Mutating an antibody Fv against the cation tolerance protein CutA

The target was cation tolerance protein CutA from Actinomycetes.

Target sequence: MTVHLVVTTATPDRKSGEQLAGSAVAARLAGTAQVVGPITSFFRHLGESGQGEEFNVTFKTTDARYAELEAHIIANHPWNKPEVTAVELVRGSADYLAWAEESTRRD

Starting Fv (chains prefixed H: and L:, each numbered sequentially; target residues carry no prefix): VH: QVQLQESGPGLVKPSETLSLTCTVSGYSISDALLWGWIRQPPGKGLEWIGSIVYSRLAVYNPSLKTRVTISVDTSKNQFSLKLSSVTAADTAVYYCARQDRSGSGFRSRQRKAFDIWGQGTMVTVSS VL: QSALTQPPSASGSPGQSVTISCTGTSSEIGDNDYLSWYQQHPGKAPKLMIYEVSKRPSGVPDRFSGSKSGNTASLTVSGLQAEDEADYYCSSFLIGARTVFGGGTKLTVL

Computed backbone of the complex, before any changes:
Amino acid sequence: MTVHLVVTTATPDRKSGEQLAGSAVAARLAGTAQVVGPITSFFRHLGESGQGEEFNVTFKTTDARYAELEAHIIANHPWNKPEVTAVELVRGSADYLAWAEESTRRD
Amino acid sequence: QVQLQESGPGLVKPSETLSLTCTVSGYSISDALLWGWIRQPPGKGLEWIGSIVYSRLAVYNPSLKTRVTISVDTSKNQFSLKLSSVTAADTAVYYCARQDRSGSGFRSRQRKAFDIWGQGTMVTVSS
Amino acid sequence: QSALTQPPSASGSPGQSVTISCTGTSSEIGDNDYLSWYQQHPGKAPKLMIYEVSKRPSGVPDRFSGSKSGNTASLTVSGLQAEDEADYYCSSFLIGARTVFGGGTKLTVL
């Protein structure tokens, strides 16, 4: 049974979020991806509290492609150590899940 | 202190596979953003062959993609290049190089540049 | 994959300034801040001189400077010295973790 994932990162601007989403889909590392924002992020950076306007980027992929998707996000991200996390999709419509699996097949 | 050294046969016959290894010392190969292979034909410019990203994802120059494999062996602190079906056009100096993942904060910017290079090794394709 | 366009040669006298251009597309240069410059002396490996358009690694003198305007990146070498005679390559890091080099410029110190 194929394990489906939602993978999430955050970017400092819409352009970099759109570049990540578009390039991951084009490389067949994700079936779909979305850019949501602006959002307000709160964090610690270099020992100080911070906040900023960021963009949330989500990717629908499979467990089989996760390691490569993570590498792609990190390499193409503006930040050195970006947030890259995954949650499992426990259910989805059958037609979408079948399409997502085919769309992320290696070629 | 960080050093990269290319190794492999200096002479390869046409139609055979060129195989090179880059040995990394003074630095753990899994700490870098990516490791690249770049070549330079005699008297010509630099050409990026491909890279292995975060020890997981190989990306290649589209013009070479069908003939190139890049891999990593973390236990030996090495990464490798295989280029199949070589011709005289593949005669070049071959370099390995690192892009580091420097910076202390999660939001520190990446350089995305090759900061450490090997000295290069000449590979000649000839009968 | 196309190469970035550089003039094949440039020259200047000691103490003068020389600027080397590097031209590409908007995705390669205009809308891309991951631009680098490498210096290569004969028989030696390239050395990183500039990254992220205009930043210098530690140990690179400030007479090396980088800039960008539109789809053209520029390397300026001021206070030209004999040891600056070398080949210079621009480079762009593209989405998808690909790298493109320029064709190179031979800098001659007269």

All structures and effects came from computed predictions, not from measurements.

1. The H:R107Y/L:I95D variant's predicted affinity decreased sharply relative to the starting design, the initial reference. In CDR-H3, H:R107 had packed against F43 and W79 and formed salt bridges with E54 and E83. Tyrosine kept the packing and added H45, but could not pair with the carboxylates. In CDR-L3, aspartate gave up most of the isoleucine's contact with Q19, S23 and N76. Either loss could have been responsible.

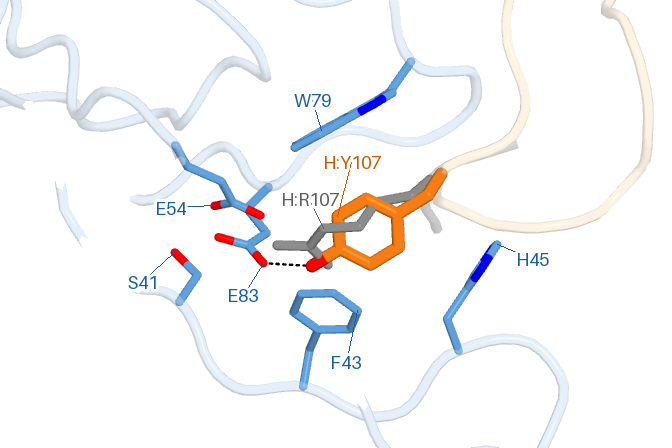
H:R107Y beside target F43, H45, E54, W79 and E83, with the old side chain gray, the new one orange and target residues blue. These views use one predicted model apiece and draw its polar contacts as dashes; a bond that most other predictions lack is treated as absent in the text.

2. The H:S102A/L:Y34F variant was predicted to bind about as well as the reference. H:102 hydrogen-bonded to N80 through its backbone, which alanine could do equally well. In CDR-L1, phenylalanine rested against P78, which tyrosine had only grazed. Neither hydroxyl appeared necessary, and the reference was unchanged.

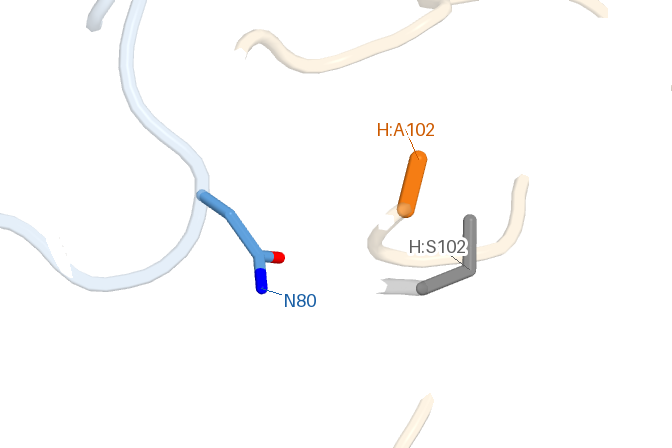
H:S102A beside target N80.

3. The binder bearing H:R107L and H:Q110W was expected to adhere far less well than the reference. H:Q110, also in CDR-H3, had hydrogen-bonded to the backbone of I74, H77, P78 and W79. Tryptophan may have been too bulky there, and leucine removed the charge at H:107, but the complex could not be modelled reliably enough to show new contacts.

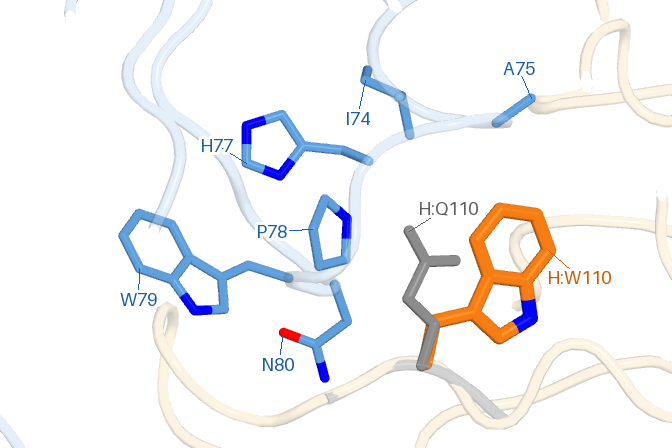
H:Q110W beside target I74, H77, P78, W79 and N80.

4. For H:Y54R with H:F106A, the affinity prediction was an improvement over the reference. In CDR-H2, arginine packed against the helix residues A71 and I74, as tyrosine had. Alanine at H:106 kept the packing and backbone hydrogen bond with K81 and added a backbone bond to N80. The smaller side chain may have let the loops fit more closely, although neither mutation was tested alone. This variant became the reference.

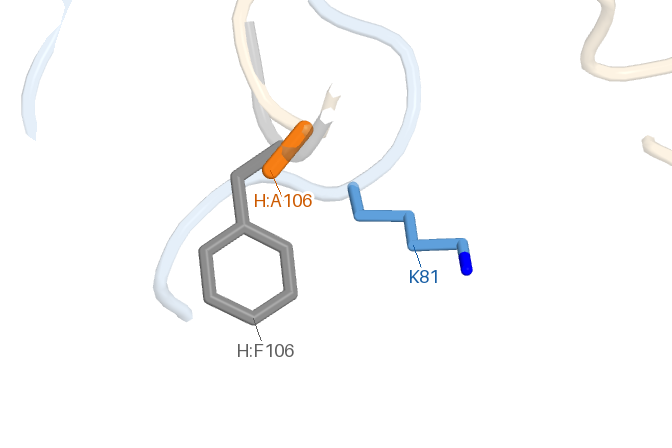
H:F106A beside target K81.

5. With H:S108G, H:Q110L and L:D31G, the predicted association seemed to hold. Glycine at H:108 preserved the backbone bond to N80, while the backbone bond from L:31 moved from K15 to Q19. Leucine lost the glutamine's bonds to I74, H77 and W79 but packed along P78, W79 and N80. New interactions elsewhere, H:R54 with N80 and H:R109 with D13, may have compensated. The reference was retained.

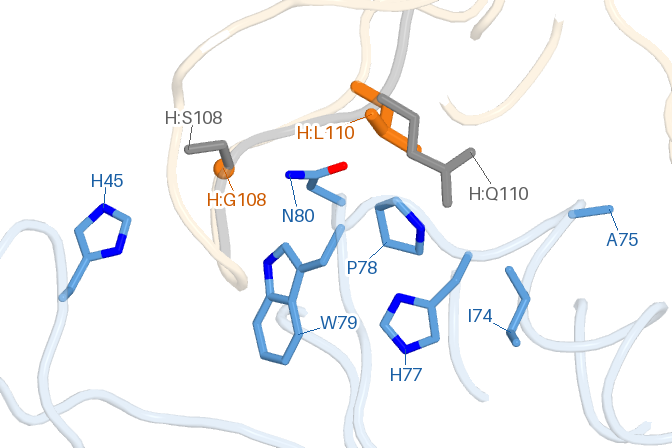
H:Q110L and H:S108G beside target I74, H77, P78, W79 and N80.

6. With H:R56F, H:R107I and L:I95N, the computed affinity fell steeply. Phenylalanine extended the packing of H:56 from A67 to E68 and A71. Asparagine at L:95 hydrogen-bonded to Q19 and S23 but no longer packed on S23 or N76. Isoleucine at H:107 lay against F43, H45 and W79 without the salt bridge to E54. Nonpolar contact apparently did not replace arginine, though the other mutations may have contributed.

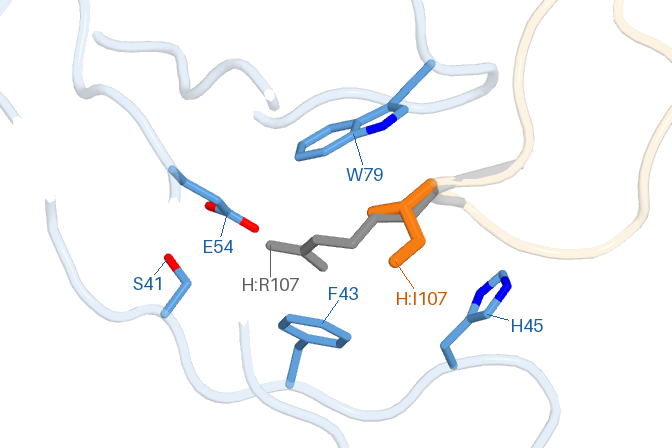
H:R107I beside target F43, H45, E54 and W79.

7. The H:V53A/H:R107K/L:Y34I variant's predicted affinity decreased greatly. Lysine kept the E54 salt bridge and the aromatic neighbors, so lost charge was not the explanation. Alanine at H:53 no longer reached A71 or A75, neighboring CDR-H2 residues lost contact with E68 and I74, and L:34 lost its faint touch on H77 and P78. A looser hold on the helix may have been the cause, or lysine may have lacked the flat guanidinium group that suits aromatic rings.

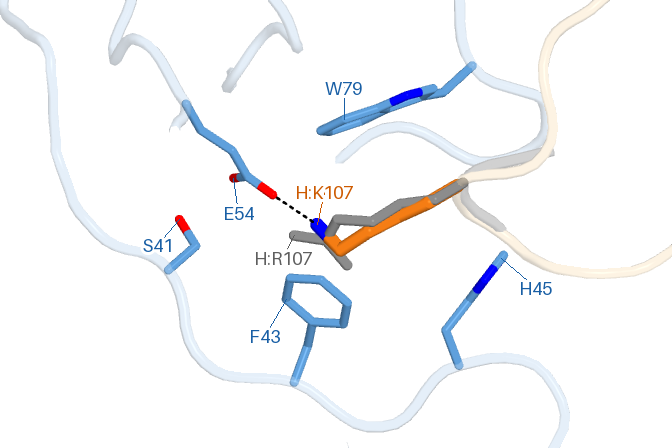
H:R107K beside target F43, H45, E54 and W79.

8. The H:K112W/L:G96N variant was predicted to bind far less avidly than the reference. H:K112 had hydrogen-bonded to the backbone of A75, N76 and H77 at the end of the helix, where exposed carbonyls suit an ammonium group. The backbone of L:G96 had bonded to N76. Larger residues plausibly crowded this shared site, but no dependable arrangement emerged to confirm it.

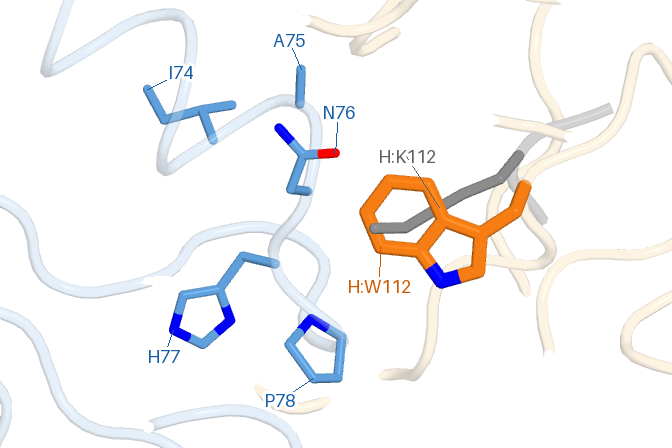
H:K112W beside target A75, N76 and H77.

9. The binder bearing H:S55T, H:R109P and L:A97P was expected to adhere better than the reference. H:55 made no persistent contact as either residue, and H:109 only brushed P78 before and after. At L:97, proline exchanged a backbone bond to N76 for packing on A75. The contacts explained little, although prolines restrict backbone motion and may have steadied both CDR3 loops. All three mutations entered the reference.

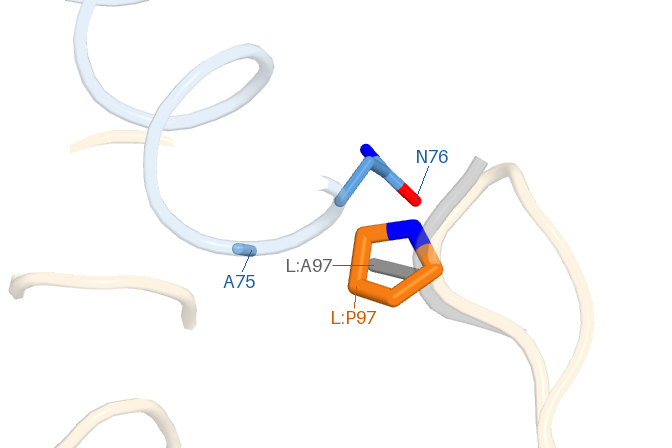
L:A97P beside target A75 and N76.

10. For H:R101N with H:Q110L, the affinity prediction was a decline from the reference. H:R101 in CDR-H3 had packed on I74 and hydrogen-bonded to the N80 backbone, whereas the shorter asparagine scarcely reached N80. Leucine again replaced hydrogen bonds with packing. Because H:Q110L had been tolerated in variant 5, suspicion fell on H:R101N, although the backgrounds differed.

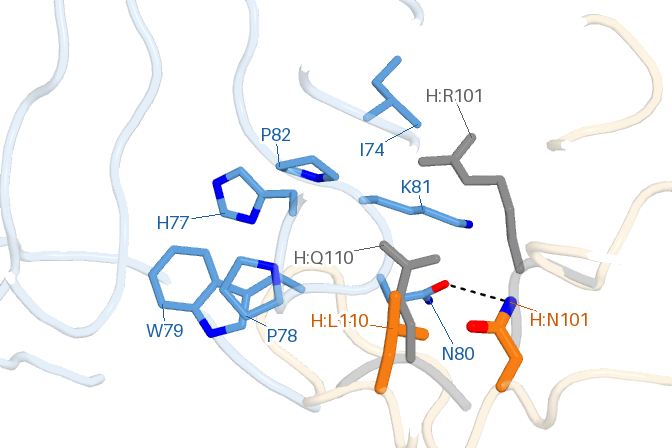
H:Q110L and H:R101N beside target I74, H77, W79 and N80.

11. With H:L33I and H:R56V, the predicted association seemed to improve. In CDR-H1, isoleucine kept contact with A75 but lost I74. Valine only skimmed A67, E68 and A71, where arginine had packed on A67. The mutated positions thus touched the target less, but H:R101, H:S102 and H:G105 gained contacts with N80, suggesting an indirect benefit through the seating of CDR-H3. This variant became the reference.

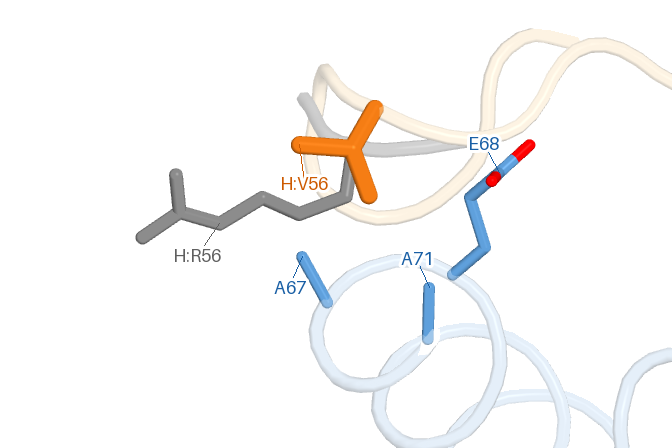
H:R56V beside target A67, E68 and A71.

12. With H:L57N and H:R101L, the computed affinity fell. H:L57 in CDR-H2 had covered E68, A71 and H72, whereas asparagine contacted only E68, gaining a hydrogen bond to its backbone. Leucine at H:101 still packed on N80 but lost the hydrogen bond and the contact with K81. A polar group had been placed on a largely nonpolar patch and a useful donor removed, and either could have been costly.

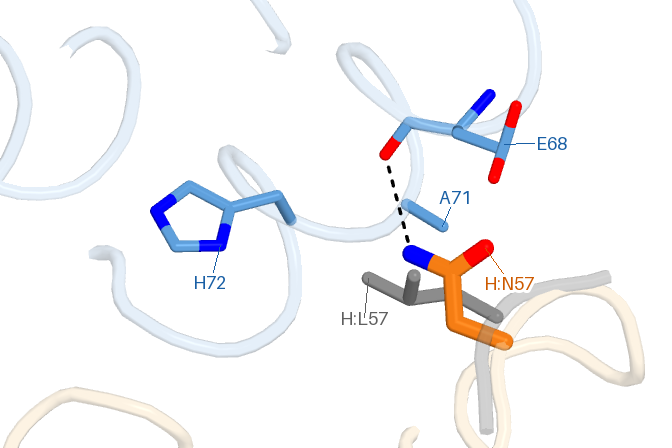
H:L57N beside target E68, A71 and H72.

13. The H:G103S/L:I95V variant's predicted affinity was maintained. H:103 lost its backbone bond to N80, but neighboring H:S102 gained a hydrogen bond to the same residue. Valine at L:95 kept the packing on Q19 and relinquished N76. A smaller nonpolar residue therefore seemed acceptable there. The reference was retained.

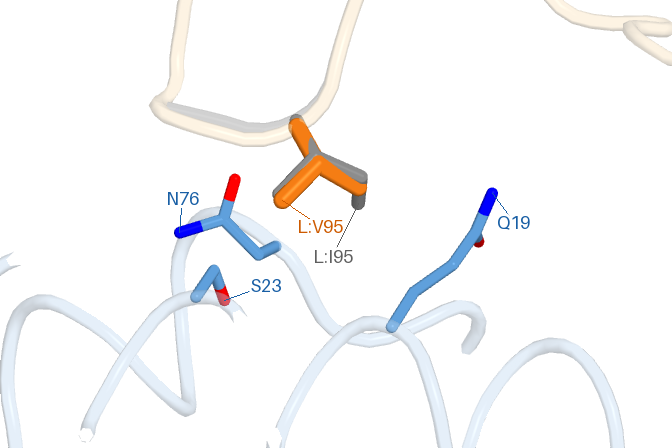
L:I95V beside target Q19, S23 and N76.

14. The H:S108R/L:L94Q variant was predicted to bind about as well as the reference, and did not replace it. Arginine at H:108 made the same backbone bond to N80 as serine and glycine had, suggesting that the side chain mattered little. L:94 remained at the fringe of N76 as either residue.

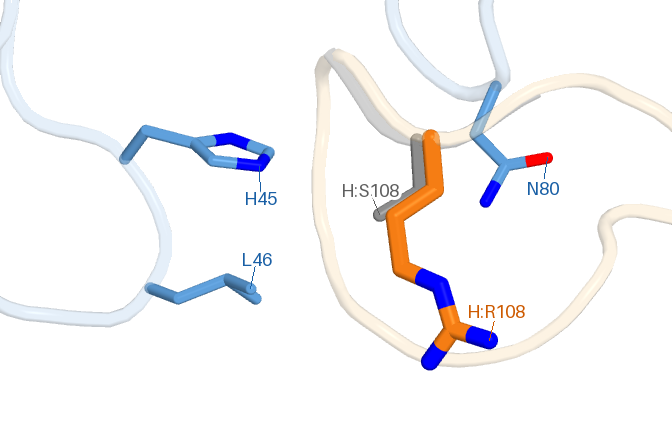
H:S108R beside target H45, L46 and N80.

15. The binder bearing H:A106S and H:P109R was expected to adhere about as well as the reference. Serine kept the backbone bonds to N80 and K81, though not the packing on K81. H:109 stayed in marginal contact with P78 and N80. Restoring arginine at no evident cost suggested that H:P109 was not essential to the gain in variant 9. Neither mutation was kept.

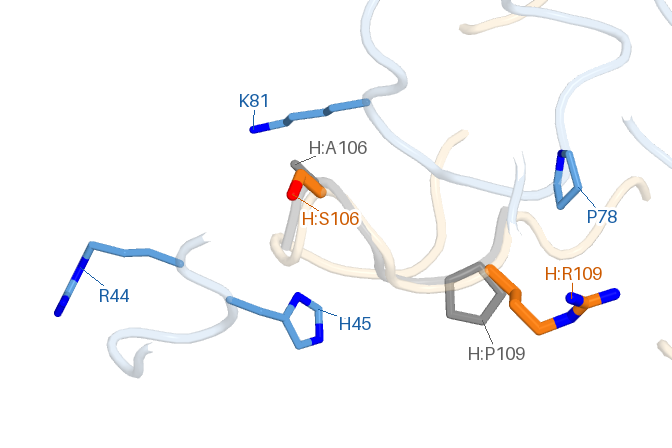
H:A106S and H:P109R beside target H45, P78 and K81.

The best design was variant 11, carrying H:L33I, H:Y54R, H:S55T, H:R56V, H:F106A, H:R109P and L:A97P. Its interface was modelled with confidence, and it was predicted to bind far better than the starting Fv.

Final sequence: VH: QVQLQESGPGLVKPSETLSLTCTVSGYSISDAILWGWIRQPPGKGLEWIGSIVRTVLAVYNPSLKTRVTISVDTSKNQFSLKLSSVTAADTAVYYCARQDRSGSGARSPQRKAFDIWGQGTMVTVSS VL: QSALTQPPSASGSPGQSVTISCTGTSSEIGDNDYLSWYQQHPGKAPKLMIYEVSKRPSGVPDRFSGSKSGNTASLTVSGLQAEDEADYYCSSFLIGPRTVFGGGTKLTVL

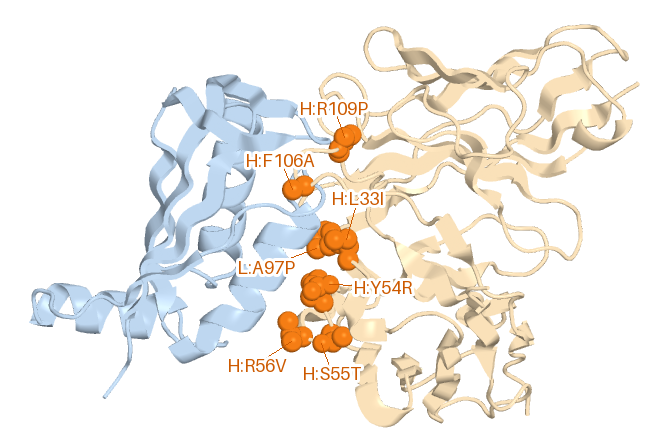
The final complex, with the target pale blue, the binder pale orange and side chains that differ from the start as orange spheres.

The predictions favored a binder whose CDR-H3 followed the target loop from H77 to K81, with backbone hydrogen bonds concentrated on N80. A small residue suited H:106, while H:102, H:108 and H:109 tolerated substitution. Long polar side chains anchored the loop: arginine at H:107 against F43, H45, W79 and E54, arginine at H:101 toward N80, and lysine at H:112 at the helix end. Glutamine at H:110 bonded to the target backbone, though leucine was tolerated in one combination.

Along the helix from E68 to N76, the predictions favored aliphatic packing from H:I33, H:V53, H:L57 and L:P97, together with the long side chain of H:R54, glycine at L:96 and a branched nonpolar residue at L:95. They disfavored variants that replaced H:R107 or H:R101, put tryptophan at H:110 or H:112, shortened H:V53, enlarged L:G96, or made H:57 or L:95 polar. Because mutations were always combined, these preferences remained inferences, best supported where several variants agreed.